# Editing a minibinder against an AraC-type DNA-binding protein

The target was an AraC-type DNA-binding protein from Eubacteriales.

Target sequence: MLLRFHENDIESILTKDSTGNSVTEILNYLNRHYQSVTLREAAKHFGYSTSHFSTLIKESTGRTFLQIIRDIKLNQACHALRETSLSNLAICELVGYESPEHFMRTFKKTYGMTPGEYRKKNRE

Starting binder sequence: MERKEKFVEQIEAIVEESSKDGDLESILAAIDDRLNDVGEEFIKEDVFPPGSKIPVEFEVNGKKYLIVVGFAPNEVYISDPKLLEQ

This is the structural model for those sequences.
């Protein structure tokens, strides 16, 4: 067996004896699955207990899993507002928000304007 | 005391602590931020399945309000407040 017969194995071979995946890999996973991924599912995917995963995320990013998911959903909502004509309800469902009223309030708190105002300001 | 009942009391305490100062809008923001911070504890313990809703009352400037704390697969949220006193 050659030491480097596959390019996709290089990082695993060069990885020092550490416990984990990089924070970048975790964040990429959350970005791909943000609509519905649970804390338990994400922890299991990376081989962590939920408690360890939660602590790791908070220590590495300064934010909880729930905060990171919220940030991703809001950013994706902004993208949808700029790129589509979907209604606020449809965008809420697209990004996986359970409550339209919570979406509207959180969006306004975060951006200082409603989704409708955002669309007008940031879309031609 | 059942585990679920302890978490309900914790949620009620968060709402009460966050409602001591400020206007209604700032209080709702504070409640939301605290629940988003602490909400992973509730989710880690799997006490509130998705769809769970917990009514919580609080008082601001002599007026009583009702909110609902809701649970979704990766979200802990609050409803708009409902004024209870006329």

All structures and binding effects described here were predicted by computer, and none was measured at the bench.

## Trial 1: N36Y

N36, on the binder's second helix, rested against target R70. The predicted effect of N36Y on binding was favorable. The tyrosine reached target L66 and Q67 as well as R70, and this broader packing probably outweighed the polar contacts lost by binder D32 and D37. This variant became the parent, the design on which further edits were made.

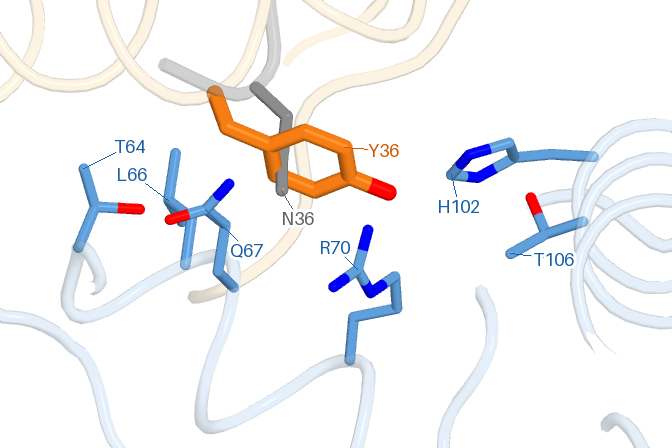
N36Y, with the old side chain in gray, the new one in orange, and target residues including L66, Q67 and R70 in blue. In every panel, a dashed line is a polar contact in that particular model; the text follows the consensus of the predictions, so the two can differ.

## Trial 2: Y36K+E40H

Binder Y36 covered target L66, Q67 and R70. One turn along, E40 hydrogen-bonded to target S54 and the backbone of F65 and L66. Y36K+E40H was predicted to be strongly affinity-lowering. The variant could not be placed reliably on the target, so its contacts were unknown. Losing the ring and the carboxylate together may have removed too much support.

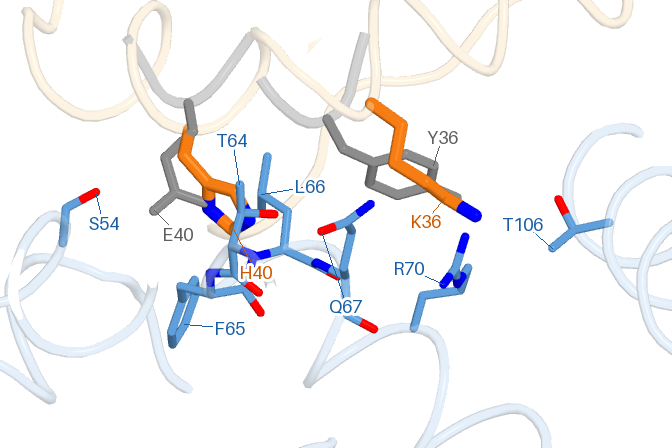
Y36K+E40H overlaid on the parent's pose, near target S54, F65, L66 and R70.

## Trial 3: A29Y+D80E

Binder A29, on the second helix, only grazed target K109, while loop residue D80 formed a salt bridge with target R105 close to the like-charged E101. With A29Y+D80E, predicted binding moved upward. Y29 lay against target R105 and K109, and E80 kept the salt bridge. Added packing, reduced repulsion from E101 or both could explain the gain. Both edits joined the parent.

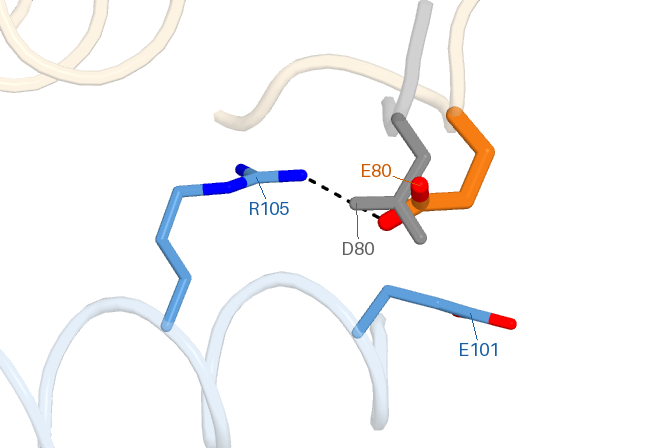
D80E beside target E101 and R105.

## Trial 4: D33N+S79E

On the binder's second helix, D33 paired with target K109, whereas loop residue S79 had no lasting target contact. After D33N+S79E, the complex was expected to form less readily. Neutral N33 scarcely reached K109, and E79 found no partner. The lost salt bridge was the likeliest cost, although binder Y36 gained a hydrogen bond to target H102. Neither edit was kept.

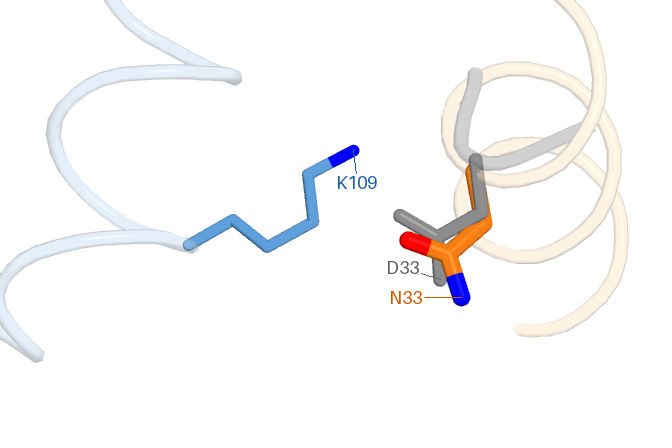
D33N beside target K109.

## Trial 5: Y29W+G39M+I78Y

Binder Y29 lay against target R105 and K109, helical G39 brushed target L66, and I78, on the third strand, touched R105. Y29W+G39M+I78Y put modelled binding far below the parent's. W29 held only K109, M39 packed against L66, and Y78 stayed on R105. Despite new backbone hydrogen bonds, the three larger side chains may have disturbed their neighbors: binder D32 switched from target R105 to K109, and binder E40 lost its packing against L66.

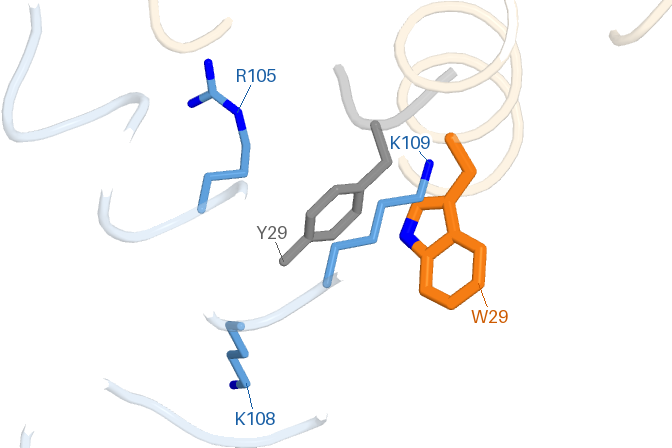
Y29W with target R105, K108 and K109.

## Trial 6: P73K+N74Q+I78M

In a binder loop, P73 skimmed target residues 36 to 39, while N74 hydrogen-bonded to target Y34, V37 and K73 and packed against S36, V37, F65 and I69. Binder I78 touched target R105. The computed effect of P73K+N74Q+I78M on binding was highly detrimental. Q74 kept the hydrogen bonds but lost F65, and K73 and M78 on the binder made only glancing contacts. A poorer loop fit was plausible, though no edit was isolated.

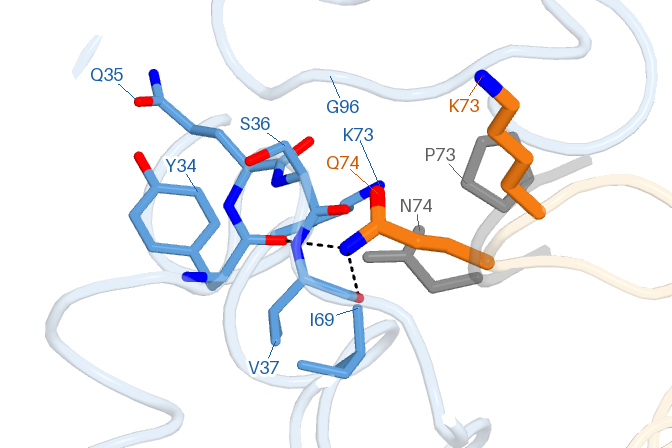
P73K+N74Q near target Y34, S36, V37, I69 and K73.

## Trial 7: D33W+Y36L+K44T

Along the binder's second helix, D33 paired with target K109, Y36 covered the patch around target L66, and K44 lightly touched the region around target T50. D33W+Y36L+K44T was predicted to lower affinity. W33 packed against target R70 and K109, L36 kept the tyrosine's partners, and T44 met target T50 and S51. The extra packing apparently could not make up for losing the salt bridge, the tyrosine ring or both.

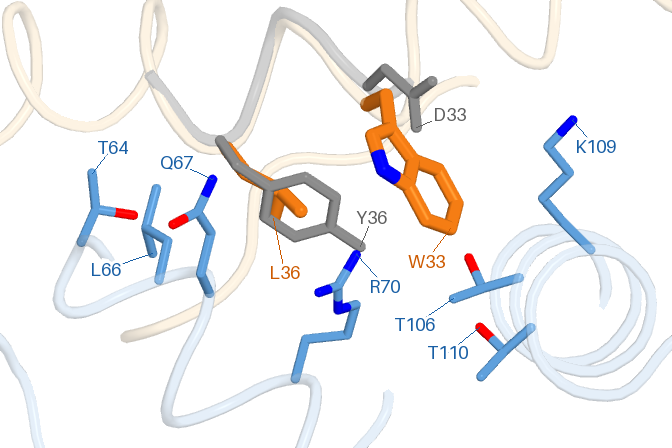
D33W+Y36L with target L66, Q67, R70 and K109.

## Trial 8: E40L

Binder E40 nestled among target L39, T64, F65 and L66, hydrogen-bonding to S54 and the backbone of F65 and L66. With E40L, the predicted direction of binding was downward. Leucine retained only a faint contact with L66, and binder I43 lost target L39. This single edit suggested that the site, despite its hydrophobic residues, favored a side chain able to accept hydrogen bonds.

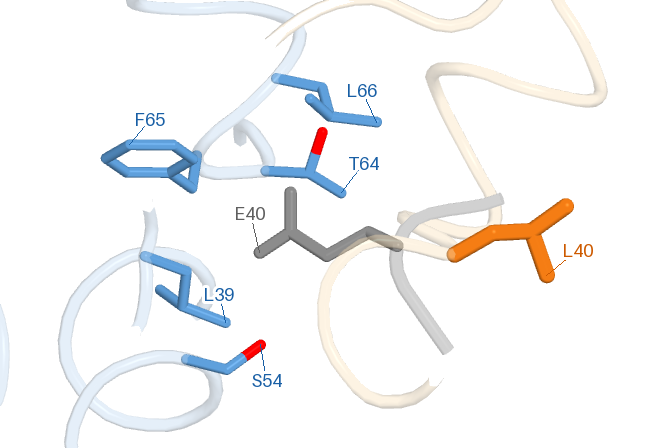
E40L among target L39, S54, T64, F65 and L66.

## Trial 9: Y29Q+N74Q

Binder Y29 spanned target R105 and K109, and N74 sat between the target's Y34 loop and its F65 helix. With Y29Q+N74Q, the complex was expected to form far less readily. Q29 lost R105, Q74 again lost F65, and binder I43 came away from target L39 and L66. As in trial 6, glutamine's extra methylene may have preserved the hydrogen bonds at the expense of nearby packing, although Y29Q could also have contributed.

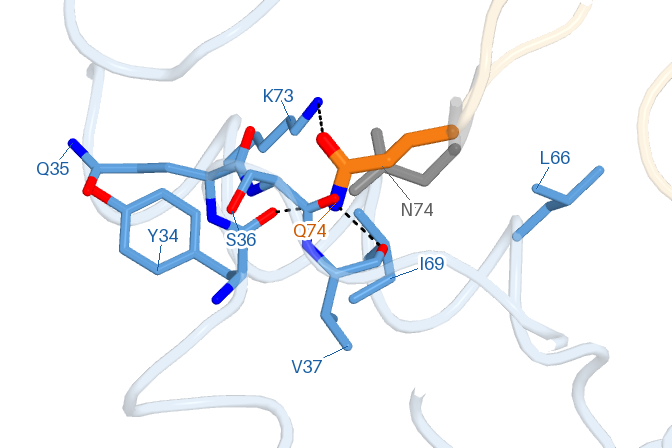
N74Q near target Y34, V37, I69 and K73.

## Trial 10: Y36N+E80D

Binder Y36 packed against target L66, Q67 and R70 and made a backbone hydrogen bond to T64, while E80 paired with target R105. Y36N+E80D, which restored two starting residues, brought predicted binding down relative to the parent. N36 touched only R70, whereas D80 kept the salt bridge. Several charge pairs shifted elsewhere, but reduced packing at position 36 was the explanation most consistent with trial 1.

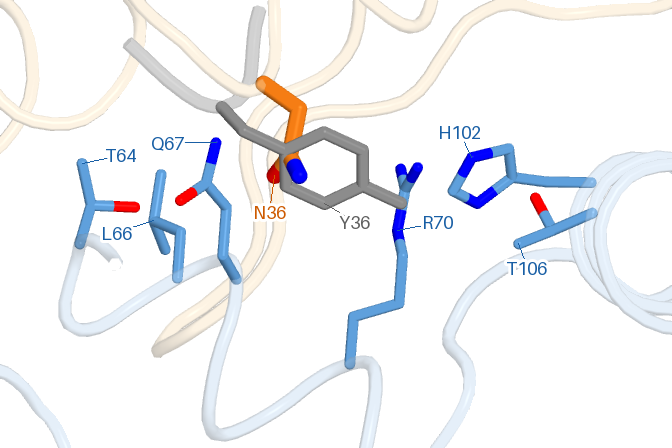
Y36N with target T64, L66, Q67 and R70.

## Trial 11: Y36N+D46E

Binder Y36 covered the target's L66 patch, and loop residue D46 formed a salt bridge with target R40. The modelled effect of Y36N+D46E on binding was detrimental. E46 preserved the bridge, while N36 again reached only target R70. The missing aromatic ring was therefore the more probable cause.

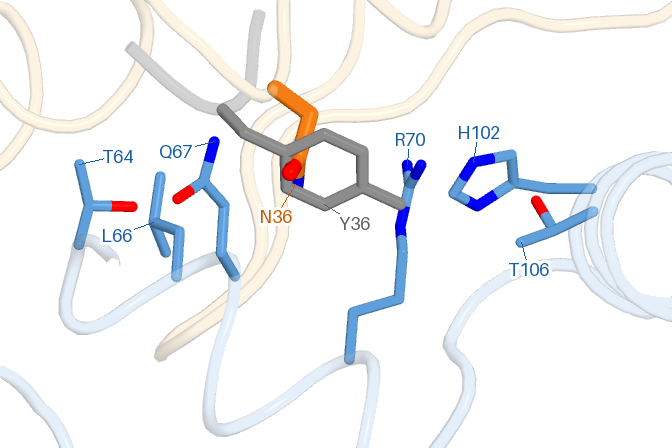
Y36N near target L66, R70 and H102.

## Trial 12: Y36L+N74V+E75Q

Binder Y36 lay over target L66, and N74 bonded to target Y34, V37 and K73. On the binder's third strand, E75 hydrogen-bonded to target H102 and the backbone of E98. Y36L+N74V+E75Q was computed to be sharply affinity-lowering. No dependable arrangement of the complex emerged. Valine cannot make asparagine's side-chain hydrogen bonds, which may have mattered, but the three effects could not be separated.

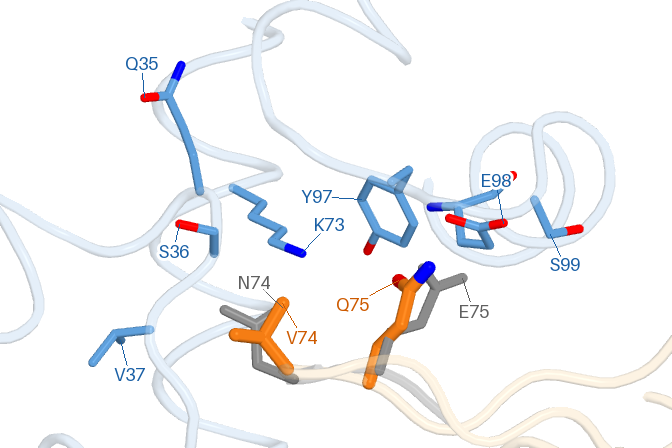
N74V+E75Q overlaid on the parent's pose, near target V37, K73, Y97 and E98.

## Trial 13: E40M+V76A+Y77F

Binder E40 bonded to target S54, F65 and L66. On the third strand, V76 grazed target L66 and H102, and Y77 lay against target E98, S99 and H102. With E40M+V76A+Y77F, predicted binding moved steeply downward. M40 packed against target T64 and L66 without hydrogen bonds, while A76 and F77 kept their predecessors' contacts. Losing the glutamate probably hurt, but the contacts did not explain why the drop exceeded that of E40L.

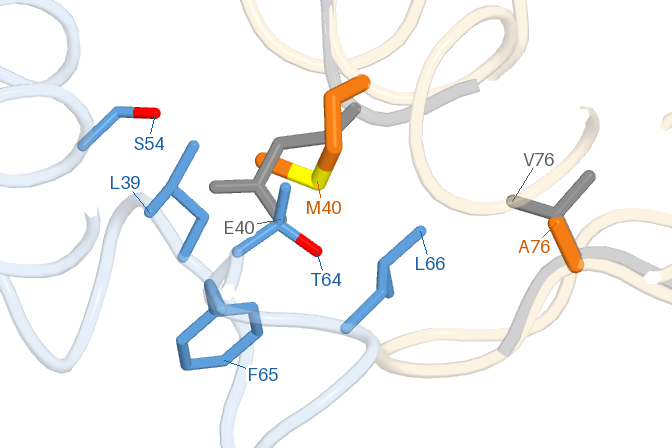
E40M+V76A with target S54, T64, F65 and L66.

## Trial 14: D46W+E80K

The binder's acidic loop residues D46 and E80 paired with target R40 and R105, respectively. After D46W+E80K, the complex was predicted to form much less readily. W46 merely packed against R40, and K80 hardly reached target E101 or R105. Removing both salt bridges, while placing a positive charge near R105, likely accounted for the loss.

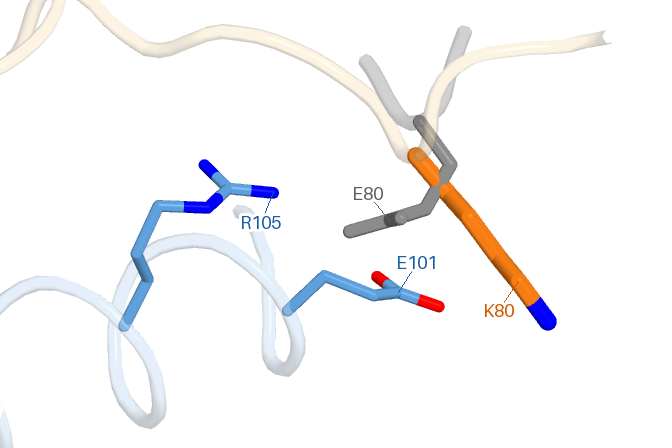
E80K beside target E101 and R105.

## Trial 15: D46E

Binder D46 formed a salt bridge with target R40. D46E left modelled binding about level with the parent's, and the edit was not adopted. E46 made the same bridge, so the loop seemed to tolerate either length of acidic side chain. This also pointed to Y36N as the costly edit in trial 11.

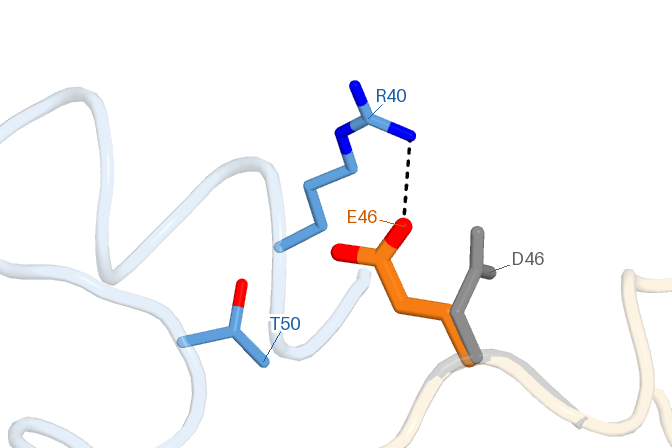
D46E with target R40 and T50.

## Trial 16: D37H+K44Y

On the binder's second helix, D37 paired with target K58, and K44 loosely touched target L39, T50, S51, S54 and T55. The predicted effect of D37H+K44Y on binding was strongly detrimental. H37 lost the salt bridge, and Y44 only brushed L39. The variant seemed to have given up a charge pair without gaining useful packing.

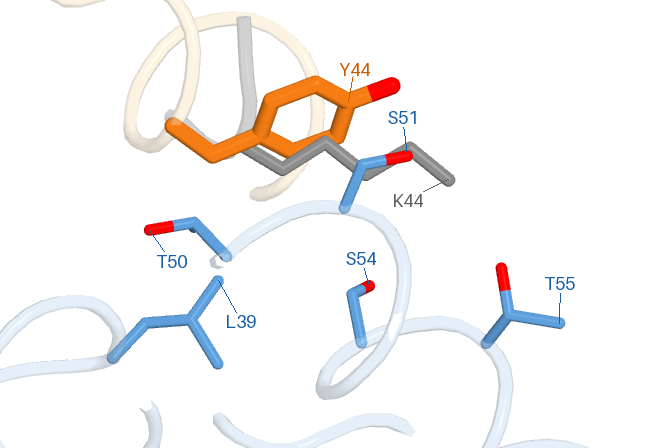
K44Y near target L39, T50, S51 and S54.

## Trial 17: D46G

Binder D46 linked its loop to target R40. D46G was predicted to be affinity-lowering. Glycine made no persistent target contact, and the bridge between binder D37 and target K58 also disappeared. Set beside D46E, this suggested that the negative charge mattered, although greater loop flexibility may have played a part.

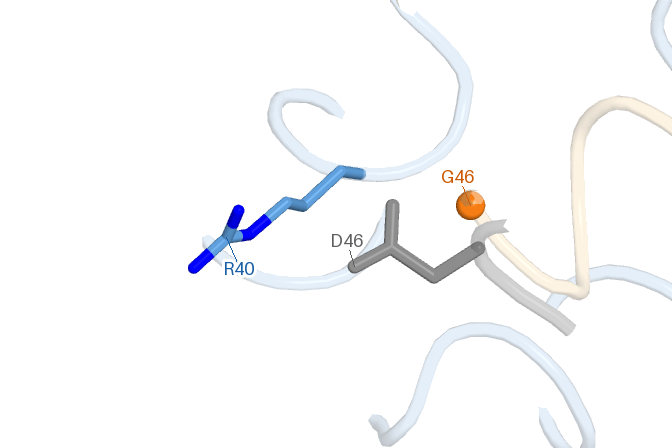
D46G beside target R40.

## Trial 18: D37E+I78V+S79T

Binder D37 paired with target K58, I78 rested against target R105, and S79 had no stable partner on the target. With D37E+I78V+S79T, the complex was expected to form more readily. E37 kept the bridge, V78 made a backbone hydrogen bond to R105, and T79 remained unengaged. Glutamate generally suits helices better than aspartate does, and valine suits strands, but the contacts did not reveal which edit helped. All three were kept.

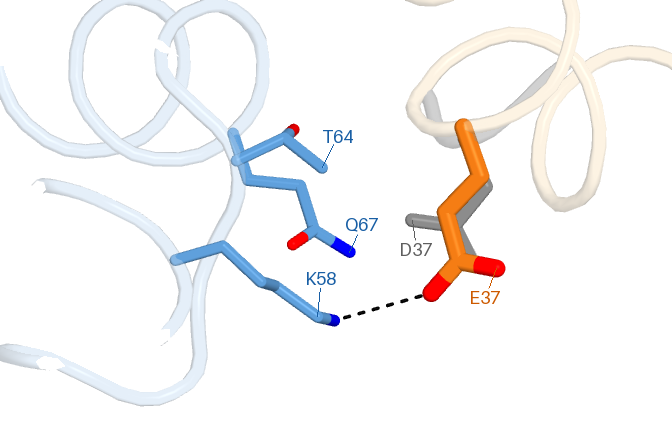
D37E with target K58, T64 and Q67.

## The final design: A29Y+N36Y+D37E+I78V+S79T+D80E

The best design combined the edits of trials 1, 3 and 18, and its predicted binding was far better than that of the starting binder.

Final binder sequence: MERKEKFVEQIEAIVEESSKDGDLESILYAIDDRLYEVGEEFIKEDVFPPGSKIPVEFEVNGKKYLIVVGFAPNEVYVTEPKLLEQ

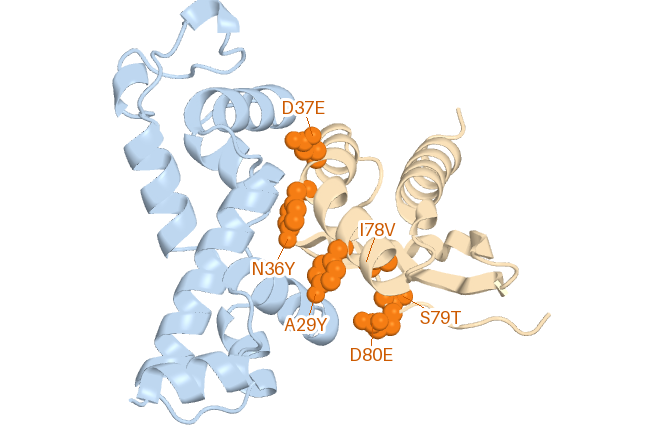
The whole final complex, with the target in pale blue, the binder in pale orange, and side chains changed from the start as orange spheres.

For this target, the predictions favored a binder helix that combined aromatic packing with specific polar contacts. Tyrosine at binder position 36 covered target L66, Q67 and R70, and glutamate at 40 bonded to target S54 and the backbone of F65 and L66. Single edits supported both choices, as well as an acidic residue at 46 facing target R40.

Evidence from combined edits favored tyrosine at binder position 29, asparagine at 74, and acidic residues at 33, 37 and 80, near target K109, K58 and R105, respectively. Binder E75 and Y77 covered the region around target E98 and H102, though neither was tested alone.

The predictions argued against replacing binder E40 with a hydrophobic residue, removing acidic partners of the target's basic residues, lengthening N74 to glutamine, or adding several bulky side chains at once.